# Nanobody substitutions against a bacterial isopropylmalate/homocitrate/citramalate synthase

Target synthase sequence: MKGVEIVKAYYNSFNQKDWQGMLDLLDENIRHESNQGDVRVGKEKFTAFLQKMDESYEETLTDMVFLAEETGTRVAVEFVVNGIYKKGEEGLPEAHGQTYVLPAGAFLEVKDGKITRVTTYYNLTLWIELVSK

Starting nanobody, numbered sequentially along the chain: QVQLQESGGGLVQAGGSLRLSCVASGRTDIIKAFVWFRQAPGKERKFVAAIYGGDIRYAESVKGRFTISRDNAKNTVHLQMNSLKPEDTAVYYCHSMRNMFEGGYWGKGTQVTVSS

All structures and binding changes here are computed predictions, not measurements.

## 1. V35L and R57A

Problem: What happens when the nanobody takes V35L in CDR1 and R57A in CDR2?

Solution: The mutant is predicted to bind far more weakly and is dropped. It has no reliable pose to inspect. Originally, Val35 rests against target Ile128, while Arg57 hydrogen-bonds to target Thr125 and forms a salt bridge with Glu129. Alanine can make neither side-chain bond, though the bulkier leucine may also contribute.

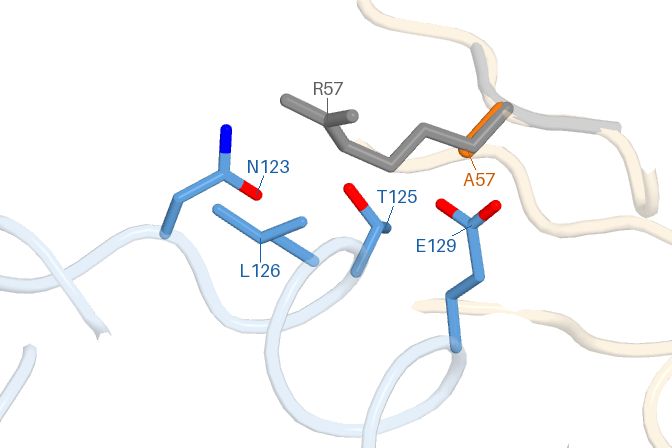
R57A, overlaid on the earlier pose, with the old side chain gray, the new one orange and target Asn123, Thr125, Leu126 and Glu129 blue. In every panel, a dashed line is a polar contact in that particular model; the text follows the consensus of the predictions, so the two can differ.

## 2. G104Q

Problem: How does G104Q, in CDR3, compare with the starting design?

Solution: It is predicted to diminish binding and is set aside. Gly104 makes a backbone hydrogen bond with target Gly91. Glutamine instead lies against Gly91 and Leu92, and the nanobody's Phe47 and Asn99 lose hydrogen bonds too. A side chain here may displace the loop.

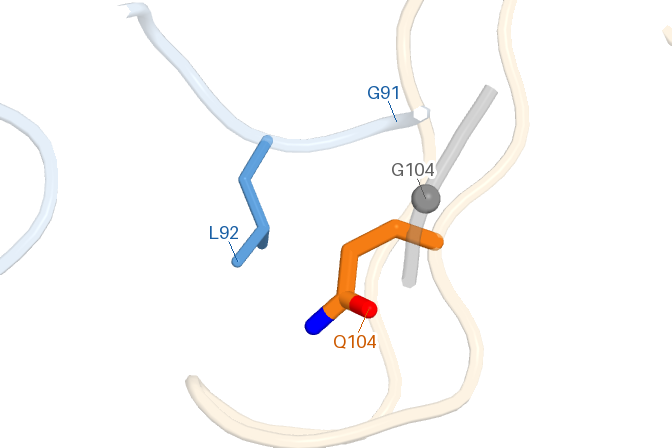
G104Q beside target Gly91 and Leu92.

## 3. Y58F

Problem: What does Y58F, which removes a hydroxyl from CDR2, do?

Solution: Predicted binding is essentially unchanged, so the starting sequence remains the working design. Either ring only grazes target Glu129, which suggests the hydroxyl matters little.

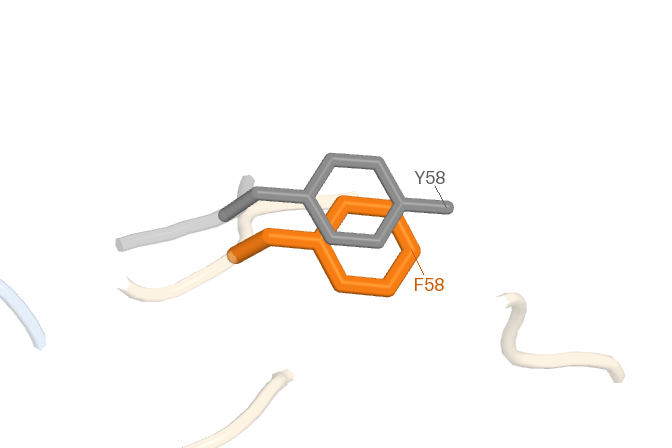
Y58F, with no target residue near enough to be drawn.

## 4. M100R

Problem: What follows from placing a positive charge in CDR3 with M100R?

Solution: The substitution is predicted to boost binding, giving a new working design. Met100 lies against the target's aromatic Tyr57, Tyr122 and Trp127. Arginine's long side chain preserves that packing, while its tip adds a salt bridge to target Glu59 and a hydrogen bond to target Tyr100. These additions probably outweigh the backbone hydrogen bonds lost here and nearby.

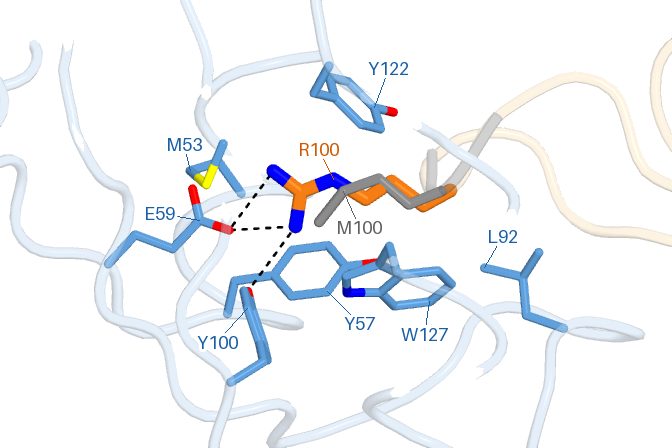
M100R among target Tyr57, Glu59, Tyr100, Tyr122 and Trp127.

## 5. Y52S and G103I

Problem: How do Y52S in CDR2 and G103I in CDR3 fare together?

Solution: The mutant comes out ahead in the prediction, and both substitutions join the working design. Tyr52 hydrogen-bonds to the backbone of target Asn35 and contacts Gln36 and Leu124, whereas serine only brushes Thr125. Isoleucine settles against target Glu90, which glycine hardly reaches. That packing may help, but the two effects cannot be separated.

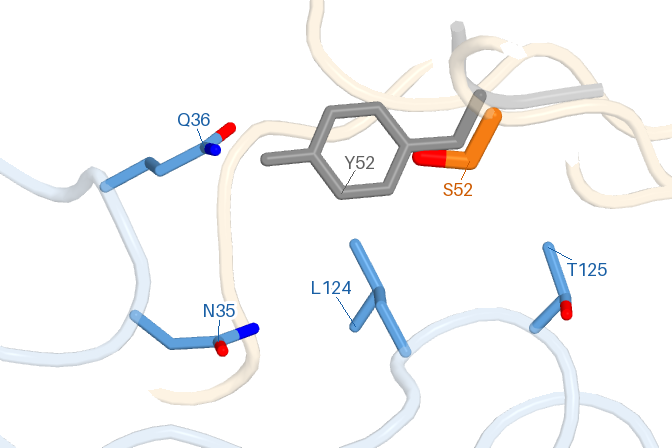
Y52S near target Asn35, Gln36, Leu124 and Thr125.

## 6. A33F and V35R

Problem: What comes of enlarging two CDR1 residues with A33F and V35R?

Solution: The pair is predicted to destabilize the complex severely and is discarded. Residue 33 stays marginal. Arg35 keeps valine's contact with target Ile128, adds Leu124 and hydrogen-bonds to Thr125, but the nanobody's Phe37 and Phe47 lose contacts with target Ser132. The extra bulk may shift the nanobody along this helix.

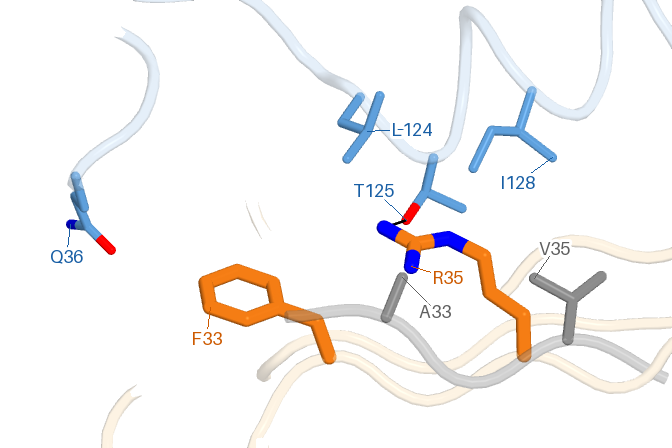
V35R and A33F with target Gln36, Leu124, Thr125 and Ile128.

## 7. I103H and G104L

Problem: How does CDR3 respond to I103H with G104L?

Solution: This mutant falls behind in the prediction and is not kept. Histidine trades isoleucine's packing on target Glu90 for a hydrogen bond to Glu89 and contact with Leu92. Gly104 by now makes its backbone hydrogen bond with target Glu90, while leucine finds no lasting partner. Losing glycine may again be costly, though histidine's share is unknown.

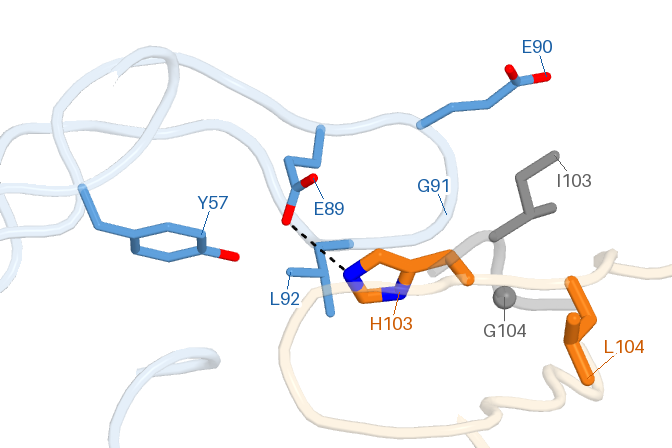
I103H and G104L near target Glu89, Glu90, Gly91 and Leu92.

## 8. A33N and S52E

Problem: What is the effect of A33N in CDR1 with S52E in CDR2?

Solution: Binding is predicted to be tighter, and this becomes the working design. Like their predecessors, both residues merely skim the target helix around Leu124 and Thr125, so their own contacts do not explain the result. The benefit may be indirect: in the framework, Arg45 gains a salt bridge with target Glu94 and Phe37 packs against target Ile128.

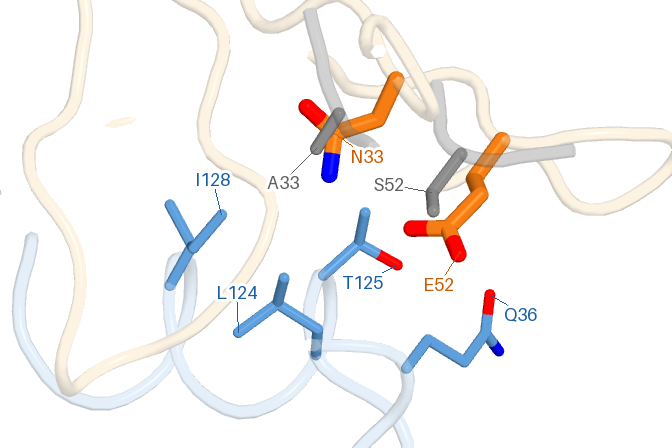
A33N and S52E facing target Gln36, Leu124, Thr125 and Ile128.

## 9. G104S

Problem: What does a small polar side chain do in CDR3, as in G104S?

Solution: It is expected to hurt binding greatly, so glycine stays. Serine hydrogen-bonds to the backbone of target Gly91, but glycine's bond to Glu90 disappears, as does the salt bridge from nanobody Arg45. Since even serine is costly, the loop may need a backbone shape that favors glycine.

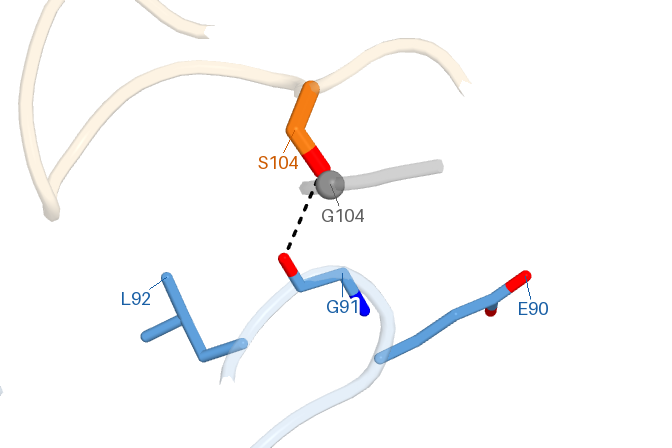
G104S beside target Glu90, Gly91 and Leu92.

## 10. K32T and E102Y

Problem: How do K32T in CDR1 and E102Y in CDR3 affect the complex?

Solution: They are predicted to destabilize it, and neither is retained. Threonine gives up lysine's faint contact with target Gln36. Glu102 sits near the like-charged target Asp38, whereas tyrosine packs against Asp38 and Arg40 and hydrogen-bonds to the latter. That looks favorable locally, but the nanobody's Asn99 and Arg100 lose hydrogen bonds to target Ser34 and Tyr122, perhaps outweighing it.

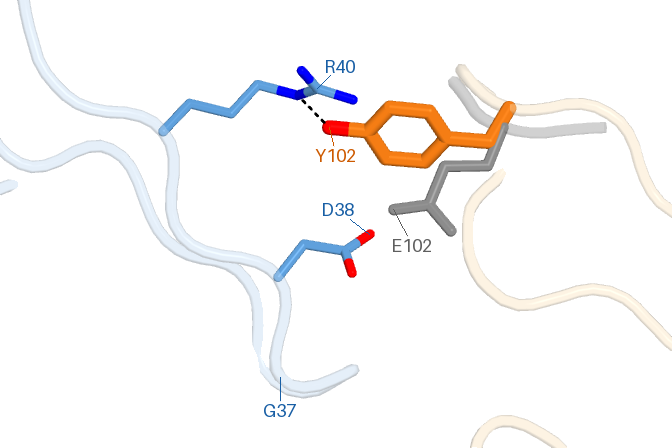
E102Y with target Gly37, Asp38 and Arg40.

## 11. V35P and R98G

Problem: What results from V35P in CDR1 plus R98G in CDR3?

Solution: The mutant comes out far behind in the prediction and is dropped. Proline keeps valine's contact with target Ile128, but glycine cannot replace Arg98's salt bridge to target Asp38. That loss is a plausible cause, although proline could also distort the nanobody's backbone.

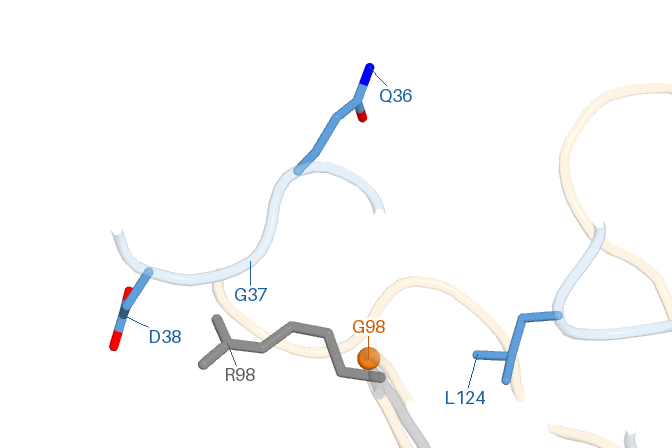
R98G near target Gln36, Gly37, Asp38 and Leu124.

## 12. N33A and E102D

Problem: What if N33A restores the CDR1 alanine while E102D shortens a CDR3 acid?

Solution: Weaker binding is predicted, so the working design stands. Residue 33 remains peripheral, and aspartate, like glutamate, sits near the negative charge of target Asp38. Two framework contacts gained in mutant 8 vanish, Arg45 with target Glu94 and Phe37 with target Ile128. This hints at an indirect role for Asn33 without isolating it.

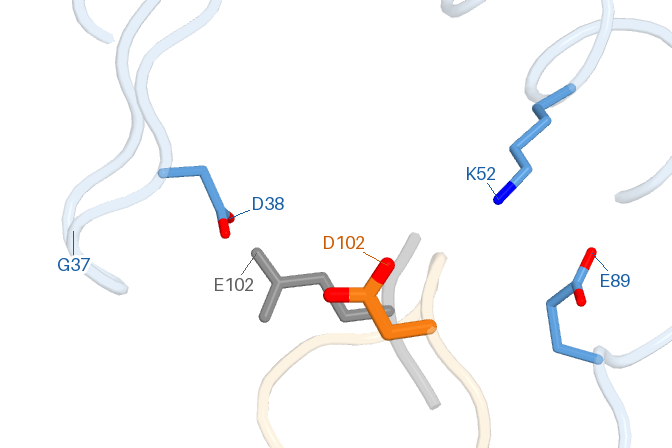
E102D with target Gly37, Asp38, Lys52 and Glu89.

## 13. G104P

Problem: How does stiffening CDR3 with G104P play out?

Solution: It is predicted to diminish binding sharply and is rejected. Proline, rigid and lacking a backbone NH, rests on target Gly91 without glycine's hydrogen bond to Glu90. The nanobody's Arg45 and Lys46 also lose bonds to target Glu94 and Lys133, consistent with a loop change that unsettles the wider interface.

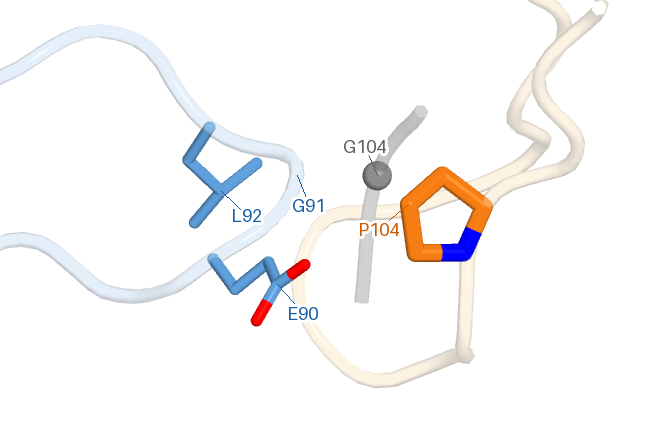
G104P beside target Glu90, Gly91 and Leu92.

## 14. F101S and G104R

Problem: What do F101S and G104R do together in CDR3?

Solution: They are expected to hurt binding heavily and are not adopted. Phe101 nestles against target Phe49, Met53 and Tyr57, a hydrophobic patch that serine is too small and polar to cover. Arg104 gains a salt bridge with target Glu89 but forfeits glycine's backbone bond. Either substitution could account for the decline.

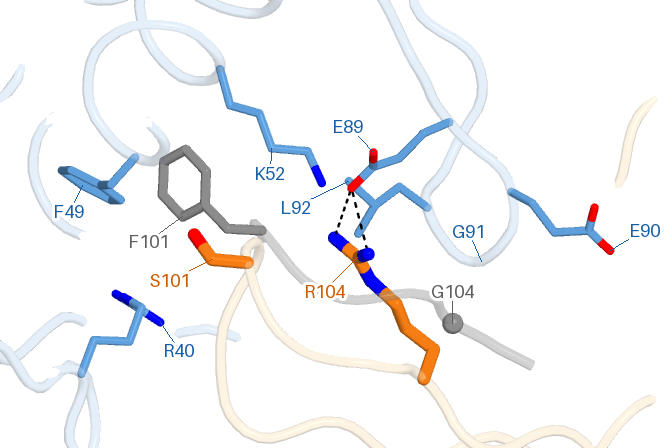
F101S and G104R with target Arg40, Phe49, Glu89, Gly91 and Leu92.

## 15. R100K and E102P

Problem: How does the nanobody fare with R100K and E102P in CDR3?

Solution: Much weaker binding is predicted, and the working design is unchanged. Lysine keeps arginine's aromatic packing and salt bridge to target Glu59, but not its hydrogen bonds to target Tyr100 and Tyr122. Pro102 removes the charge near target Asp38 and contacts Leu92. The missing bonds, a stiffer loop, or both may be responsible.

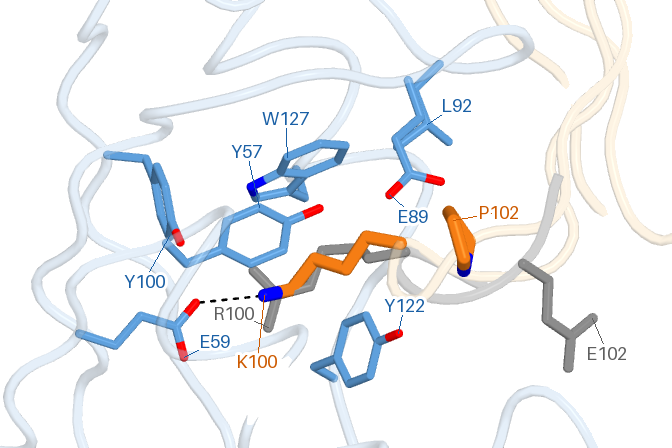
R100K and E102P with target Tyr57, Glu59, Leu92, Tyr100, Tyr122 and Trp127.

## What the target favors

The best design overall is mutant 8, carrying A33N, Y52E, M100R and G103I. It is predicted to bind far more tightly than the start, with a confidently modelled interface.

Final sequence: QVQLQESGGGLVQAGGSLRLSCVASGRTDIIKNFVWFRQAPGKERKFVAAIEGGDIRYAESVKGRFTISRDNAKNTVHLQMNSLKPEDTAVYYCHSMRNRFEIGYWGKGTQVTVSS

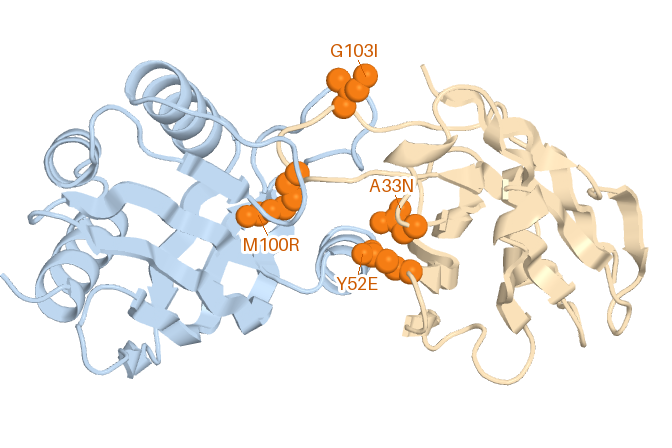
The final complex, with the target pale blue, the nanobody pale orange and side chains that differ from the start as orange spheres.

The predictions favor arginine at nanobody position 100, where it spans an aromatic cluster to reach target Glu59 and Tyr100, and glycine at 104, next to the target's Glu90 and Gly91. These positions have the clearest support from single substitutions.

Paired substitutions and modelled contacts also point to a large hydrophobic ring at nanobody position 101, and to arginines at 57 and 98 opposite target Glu129 and Asp38. The nanobody's Val35, Phe37, Phe47 and Met97 form a nonpolar surface around target Ile128, while its Arg45 pairs with target Glu94 and its Ile103 rests on target Glu90.

The predictions argue against any side chain at nanobody position 104 and, less directly, against replacing Val35, removing those arginines or putting proline in CDR3. A new local bond is not enough, since several mutants gain one, lose contacts elsewhere and are predicted to bind more weakly.